Engineer: The target is FliS, a flagellar export chaperone from Enterococcus italicus, and the binder is a nanobody directed at a mostly helical site on it.

Target sequence: MNYQNAQANYLANQILSASPNRLIELLFENAIKQTKLAEMAVEKQDILAIHTHLIKAQKIVSELQQSLNPEVNPELTNDLEALYEFIYQKLVTANINKESKSIQEAQKLLMELLETWQTIMVQQ

Starting nanobody: QVQLVESGGGLVQPGGSLRLSCAASGFTLNNYIMSWVRQAPGEGFEWVSSIFGDFVTLDGDSAKGRFTTSRDDAKNTLYLQMSNLQPEDTGVYYCATQKVVFLAPTPVSWGQGTQVTVSS

Folding the sequences together gives this model.
């Protein structure tokens, strides 16, 4: 390992730590946006738009689920795994049934996750 | 083993354009945050941009409106398209990656960097 590379890695770790937190926040925000667009599409009975927005929301939740590392805080990681799976299944159910109830349930949980994440970021 | 190799740097006149590439191996881009970071001569590091999945790109203040970060999953390669380059954009540009880990810091893997020089 080059000493200059090791020093550069240390300094850059401090800079990059803030950007991953913001990216996770944006993932929550984008997933919520897709659920809101899907809800509007249900009101308009636009079947293709419902599918498009719910698939996007499902993909974002799957990325969040895959980002968990069970070696770090396994109790919390296990709880988040179960919560992401529940949200994912609500989005699948909503897409099958083309209805707002399951969208709203998933949206509420995603909004709670976003609020919790934002609270953690401010306290850091 | 994670490896990142930057290329595409060089000498360019003010107002010019460059496209930087970062070839990744040992992992797929999907579950990693990919970032561009630069270091001007005699300065500290400046975060340029980050991308996660195909959903989220976050740009630093100096990059907005001039630089575009993208990726090509088939080639496992990250790109930085730079336009309207100015002398203050001179520096070494690094590609960096880290696995997204909820509520925990993660080690960052770095490339060797590629030199960009904007000069008359």
């Amino acid at each position: 390992m080059n000493y200059q590379n090791a020093q550069a890695n240390y300094l850059a770790n401090q800079i990059l730590s803030a950007s991953p937190n913001r990216l996770i926040e944006l993932l929550f925000e984008n997933a919520i946006k897709q659920t809101k667009l899907a809800e509007m599409a249900v009101e308009k009975q636009d079947i293709l738009a419902i599918h498009t927005h719910l698939i996007k929301a499902q993909k974002i939740v799957s990325e969040l689920q895959q980002s968990l590392n069970p070696e770090v805080n396994p109790e919390l990681t296990n709880d988040l795994e179960a919560l992401y799976e529940f949200i994912y299944q609500k989005l699948v159910t909503a897409n099958i049934n083309k209805e707002s109830k399951s969208i709203q349930e998933a949206q509420k949980l995603l909004m709670e996750l976003l609020e919790t994440w934002q609270t953690i970021m401010v306290q850091q | 083993q994670v490896q990142l190799v930057e290329s595409g740097g060089g000498l360019v006149q003010p107002g010019g354009s460059l496209r930087l590439s970062c070839a990744a191996s040992g992992f797929t881009l999907n579950n990693y945050i990919m970032s561009w970071v630069r270091q001007a001569p005699g300065e500290g590091f400046e975060w340029v941009s980050s991308i996660f999945g195909d959903f989220v790109t976050l740009d630093g203040d100096s990059a907005k409106g001039r630089f575009t970060t993208s990726r090509d999953d088939a080639k496992n390669t990250l790109y930085l398209q730079m336009s309207n380059l100015q002398p203050e954009d001179t520096g070494v540009y690094y590609c960096a990656t880290q696995k997204v880990v909820f509520l925990a810091p993660t080690p960052v893997s770095w490339g060797q960097g590629t030199q960009v020089t904007v000069s008359s």

What does the site look like?

Analyst: All structures and binding effects here are computed, not measured. Numbering runs sequentially along each chain, without an antibody scheme. The target offers hydrophobic residues such as L16, P20, L23, I24 and L27, a polar stretch including K59, E63, Q66 and S67, and W117 near its C-terminus.

Engineer: Take L58S/L103V. Binder L58 in CDR2 touches target R22 and L26, while L103 in CDR3 meets target L76, W117 and I120. What happens?

Analyst: Predicted binding is reduced, so the starting design stays. No reliable pose emerges. Both mutations remove hydrophobic surface, a plausible cost, though their effects cannot be separated.

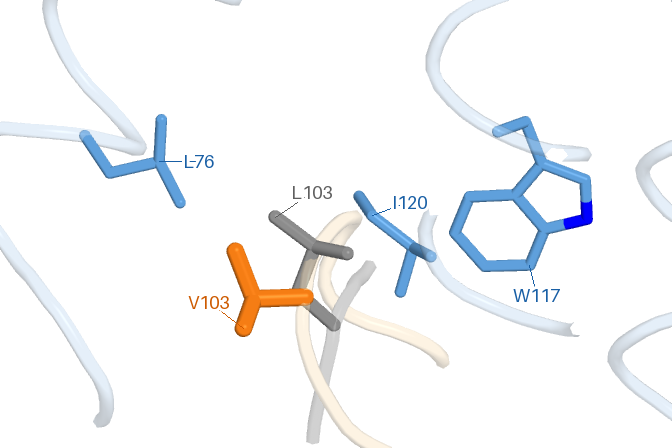
L103V beside target L76, W117 and I120, with the old side chain gray, the new one orange and target residues blue. Throughout, dashed lines are the polar contacts of just the one model drawn; the text goes by what most predictions agree on, which may be fewer bonds.

Engineer: And S50K/V56A in CDR2? S50 grazes target S19 and L23, and V56 rests on target L23, L26 and L27.

Analyst: It ranks worse and is dropped. The binder cannot be placed with confidence. A long, charged lysine may fit poorly near target L23, but this step does not isolate it.

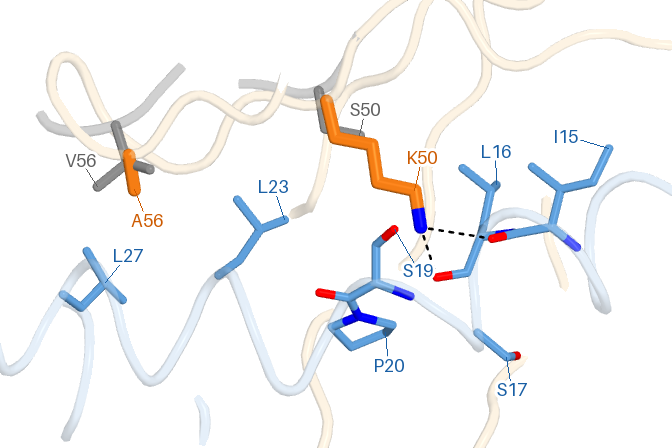
S50K/V56A with nearby target residues, including S19, L23 and L27.

Engineer: What about I33D/V101R? I33 in CDR1 lies against target P20 and L23, and V101 in CDR3 against target N69 and V72.

Analyst: Predicted binding is weaker, and the starting design stands. Again there is no dependable pose. Both mutations put charge on hydrophobic positions, and aspartate could be costly to bury against proline and leucine.

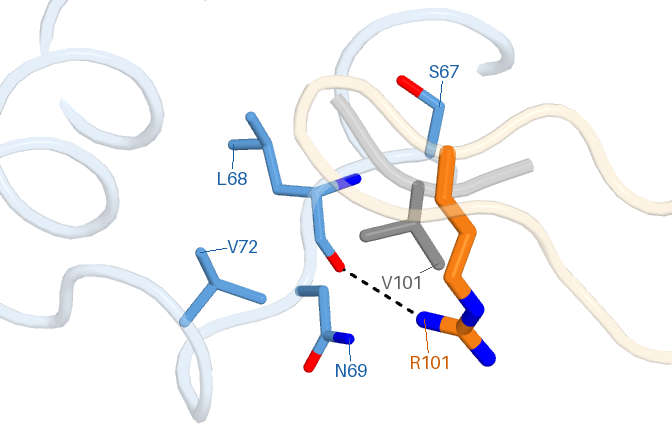
V101R near target S67, L68, N69 and V72.

Engineer: How does V56A/V100F fare? Binder V56 contacts target L23, L26 and L27, and V100 in CDR3 contacts target I24 and S67.

Analyst: Predicted binding is improved, making this the best design so far. F100 keeps the valine's partners and also reaches target L23 and L27, while A56 retains only target L26. Binder F55 gains a backbone hydrogen bond to target N30, and binder L58 picks up target L23. The ring may take over the leucine surface that alanine vacates, but the credit belongs to the pair.

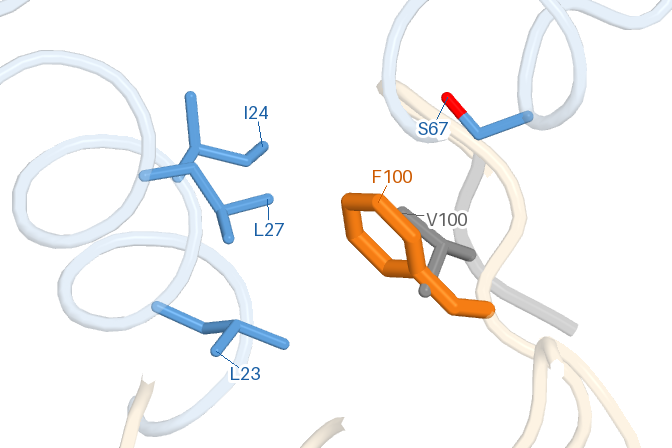
V100F among target L23, I24, L27 and S67.

Engineer: On that background, consider F52M in CDR2. The phenylalanine touches target L23, L27 and E63.

Analyst: Predicted binding is essentially unchanged, so F52 stays. Methionine keeps both target leucines and loses E63, suggesting that a flexible hydrophobic chain can stand in for the ring.

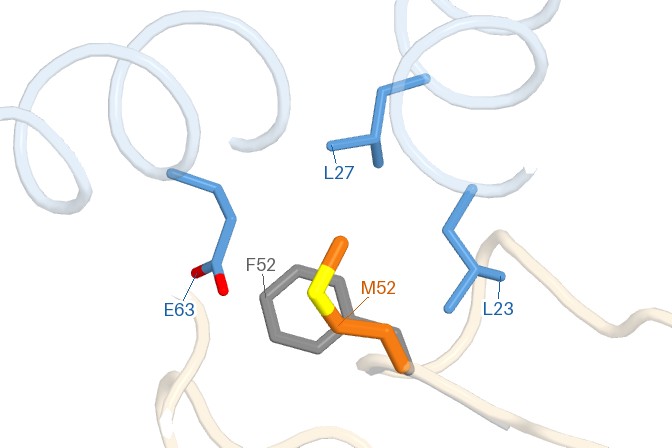
F52M beside target L23, L27 and E63.

Engineer: What does V101L do? Binder V101 now only brushes target S67 and N69.

Analyst: It ranks about the same and is not kept. L101 settles against target N69. Binder N31, F55 and A56 gain target Q66, K56 and L23 respectively, but F55 leaves target L27 and E63. These shifts may cancel out.

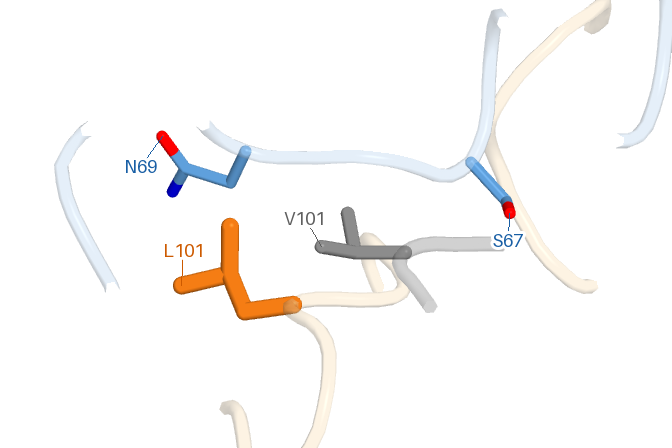
V101L next to target S67 and N69.

Engineer: And F102L/A104L in CDR3? F102 contacts target I24, S67, L68, L80 and W117, with a backbone-to-backbone hydrogen bond to S67. Binder A104 touches target V72.

Analyst: There is no clear change in predicted binding, and neither mutation is retained. L102 preserves that bond and the packing against target L68 and W117, while L104 still meets target V72. Binder F55 shifts as in the previous step, binder N31 and A56 gain target Q66 and L27 respectively, and binder L103 loses target W117. Leucine appears to supply enough hydrophobic surface at 102, at least in this pairing.

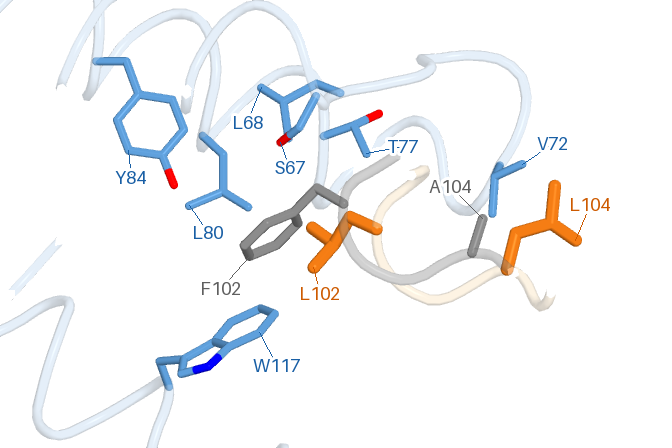
F102L/A104L with target residues including S67, L68, V72 and W117.

Engineer: What about F55N/F100N? F55 in CDR2 lies against target L27, I60 and E63, its backbone bonded to target N30. Binder F100 covers target L23, I24, L27 and S67.

Analyst: Predicted binding is much weaker, and the pair is discarded. No credible pose is found. Replacing both rings with small polar amides probably strips away important hydrophobic packing.

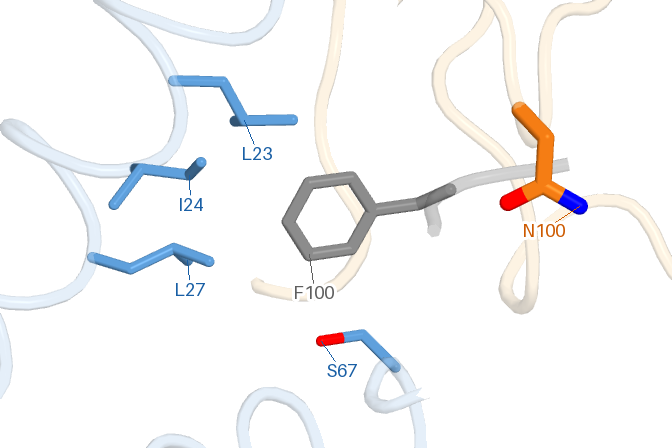
F100N laid onto the earlier design's pose, with target L23, I24, L27 and S67.

Engineer: Consider S50G/L103T. Binder S50 skims target L16 and S19, and binder L103 touches target W117.

Analyst: This ranks worse, so both original residues stay. The placement is too uncertain to read contacts. Glycine might loosen the backbone, or threonine might offer the tryptophan too little hydrophobic surface.

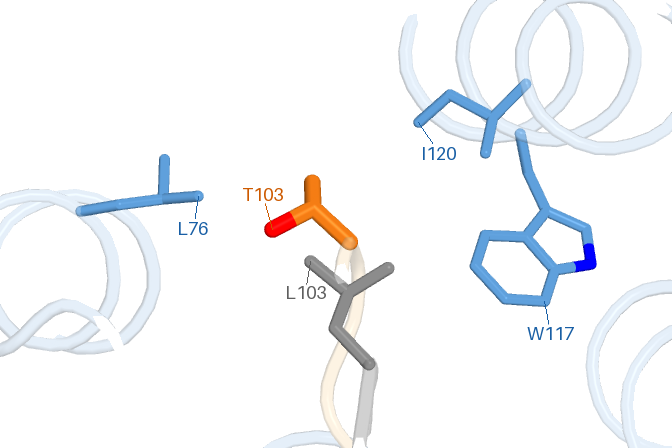
L103T near target L76, W117 and I120.

Engineer: How about F52Y/T57I in CDR2? F52 meets target L23, L27 and E63, while T57 hardly reaches target L26.

Analyst: Predicted binding is about the same, and the pair is not adopted. Y52 hydrogen-bonds to target E63 and keeps L23 but loses L27. Binder I57 remains peripheral, and binder A104 loses target V72. The new bond may merely offset the lost packing.

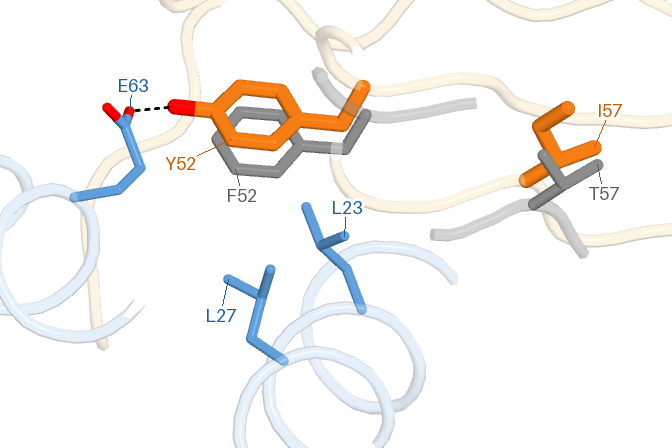
F52Y/T57I with target L23, L27 and E63.

Engineer: And T57R alone, replacing the same threonine at the edge of target L26?

Analyst: Predicted binding is stronger, and T57R joins the best design so far. The arginine only grazes target L23 and L26. Binder F55 trades target L27 and E63 for K56, binder A56 gains target L23, and binder D54 approaches the like-charged target E63. These contacts do not explain the gain.

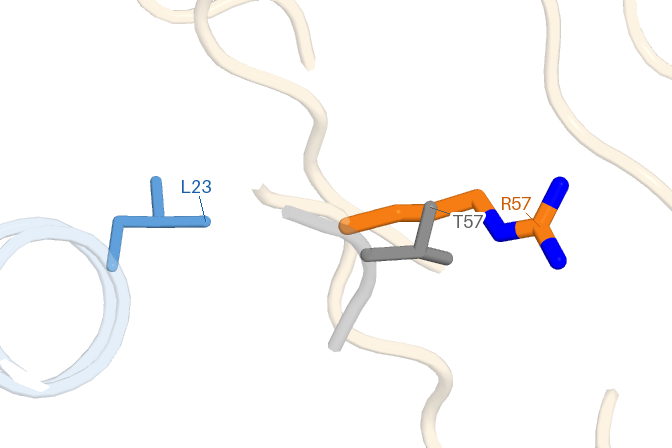
T57R beside target L23.

Engineer: What does L58Y/F100Y do? Binder L58 now contacts target S19, R22, L23 and L26, and binder F100 contacts target P20, I24 and S67.

Analyst: It reduces predicted binding and is set aside. Y58 loses both target leucines. Y100 keeps target P20 and hydrogen-bonds to N21, but leaves I24 and S67. Although binder W47 gains target L16 and S19, the lost hydrophobic packing seems to matter more.

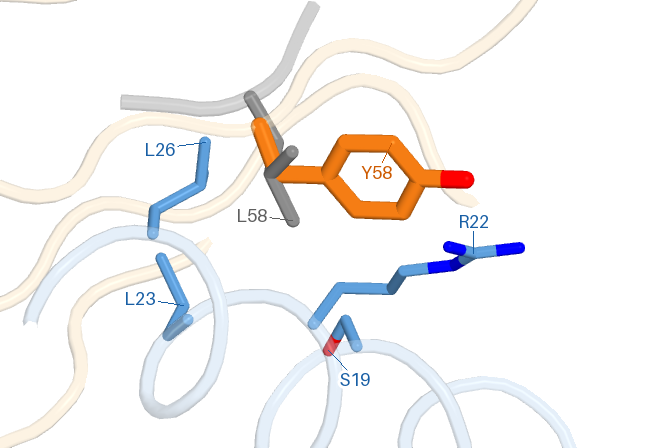
L58Y among target S19, R22, L23 and L26.

Engineer: Take F52P/F100W. Binder F52 sits against target L23 and L27, and binder F100 against target P20, I24 and S67.

Analyst: The pair ranks far worse and is dropped, with no trustworthy pose. Proline could distort CDR2, tryptophan could be too bulky, or both.

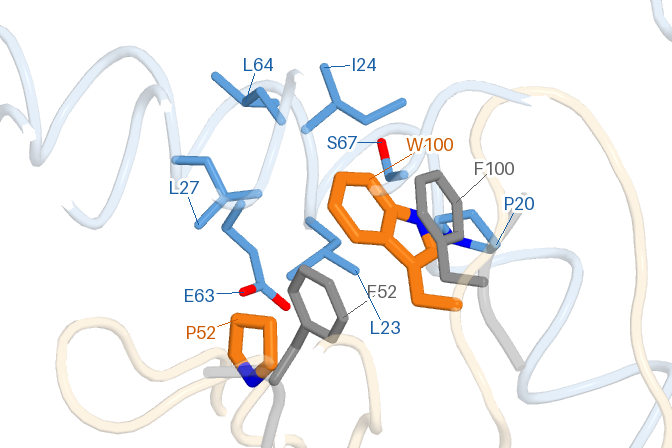
F52P/F100W with target residues including P20, L23, I24 and L27.

Engineer: And F55G/F100L? Binder F55 touches target N30, K56, K59 and I60, keeping its backbone bond to N30. Binder F100 still meets target P20, I24 and S67.

Analyst: Predicted binding is greatly reduced, so both phenylalanines remain. The modelled arrangement is unreliable. Glycine removes a whole side chain and adds flexibility, while leucine may fill the other ring's space less well.

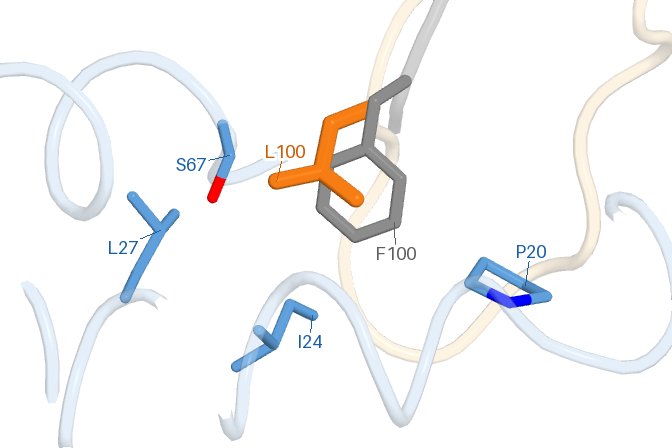
F100L near target P20, I24, L27 and S67.

Engineer: What about N31Q/A104S? N31 in CDR1 hydrogen-bonds to target Q66, and binder A104 rests on target V72.

Analyst: It ranks better and becomes the best design so far. Neither new residue holds a consistent target contact. Binder F52 gains target E63, Q66 and S67, while binder V101 loses target N69, and binder F102 loses target L68 and its backbone bond to S67. The interface may settle more favorably around F52, but the cause is unclear.

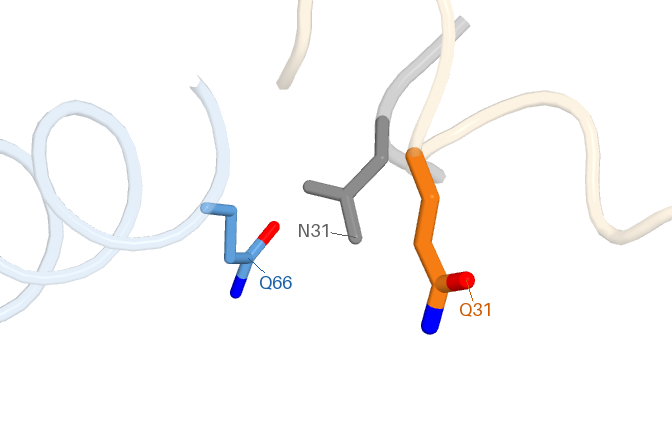
N31Q beside target Q66.

Engineer: How does G53D/P105V fare? G53 in CDR2 lightly touches target E63, and P105 in CDR3 has no stable target contact.

Analyst: Predicted binding is far weaker, and neither is kept. The binder adopts a different pose, where D53 forms a salt bridge with target K59 and V105 meets target L23. Glycine and proline both shape loops, so replacing them may undermine the earlier fit despite these new contacts.

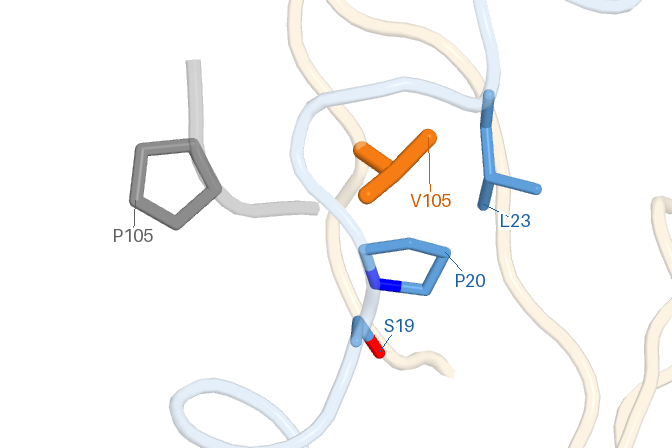
P105V with target S19, P20 and L23, the old binder laid onto the new pose.

Engineer: And G53D/K99A? Binder G53 borders target E63, and K99 in CDR3 forms a salt bridge with target E71.

Analyst: This also ranks far worse and is discarded, without a convincing pose. Alanine cannot make the salt bridge, and aspartate may be repelled by target E63. G53D appears in both of these steep declines, which makes it suspect without isolating it.

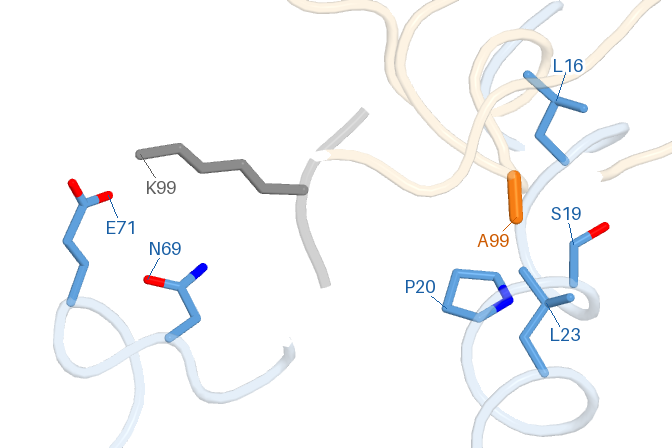
K99A laid onto the earlier design's pose, with target residues including N69 and E71.

Engineer: What does L29S do? This CDR1 leucine has no persistent contact with the target.

Analyst: Predicted binding is reduced, so L29 stays. Serine makes no lasting contact either. Binder Q31 gains a hydrogen bond to target Q66, and binder A56 gains target L26. Binder F52 swaps target Q66 and S67 for L23, and binder D54 loses its backbone bond to target E63. The leucine may support the loops from within.

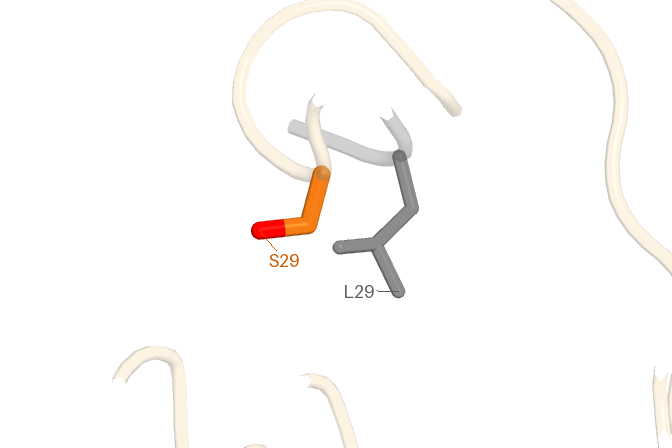
L29S, with no target residue close enough to be drawn.

Engineer: Which design is best overall?

Analyst: The one carrying N31Q/V56A/T57R/V100F/A104S. It ranks far better than the start, and its predicted interface is moderately confident.

Final sequence: QVQLVESGGGLVQPGGSLRLSCAASGFTLNQYIMSWVRQAPGEGFEWVSSIFGDFARLDGDSAKGRFTTSRDDAKNTLYLQMSNLQPEDTGVYYCATQKFVFLSPTPVSWGQGTQVTVSS

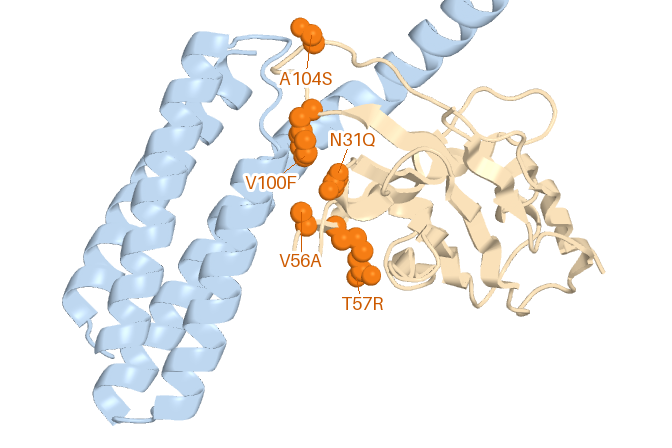
The final complex, with the target pale blue, the binder pale orange and side chains that differ from the start as orange spheres.

Engineer: So what does this target want from a binder?

Analyst: The predictions favor hydrophobic cover for target P20, L23, I24, L26 and L27, supplied by binder I33, F52, A56, L58 and F100. Phenylalanine at 100 is favored together with a small residue at 56. Binder F55 lies against target K59, I60 and E63, and binder K99 pairs with target E71. Framework V37, F45 and W47 cover target I15 and L16, though no step tests them.

Binder positions 52, 101 and 102 allow some variety in hydrophobic side chain: methionine or tyrosine at 52, and leucine at the other two. Arginine at 57 and the Q31/S104 pair are favored without an evident direct contact to explain it.

The predictions disfavor trading the binder's hydrophobic contacts for polar or charged groups, tyrosines at both 58 and 100, and serine at 29. They also argue for leaving G53 and P105 in place and keeping proline out of 52 and glycine out of 55. Most of these cautions rest on paired mutations, so they apply most firmly to the combinations tried.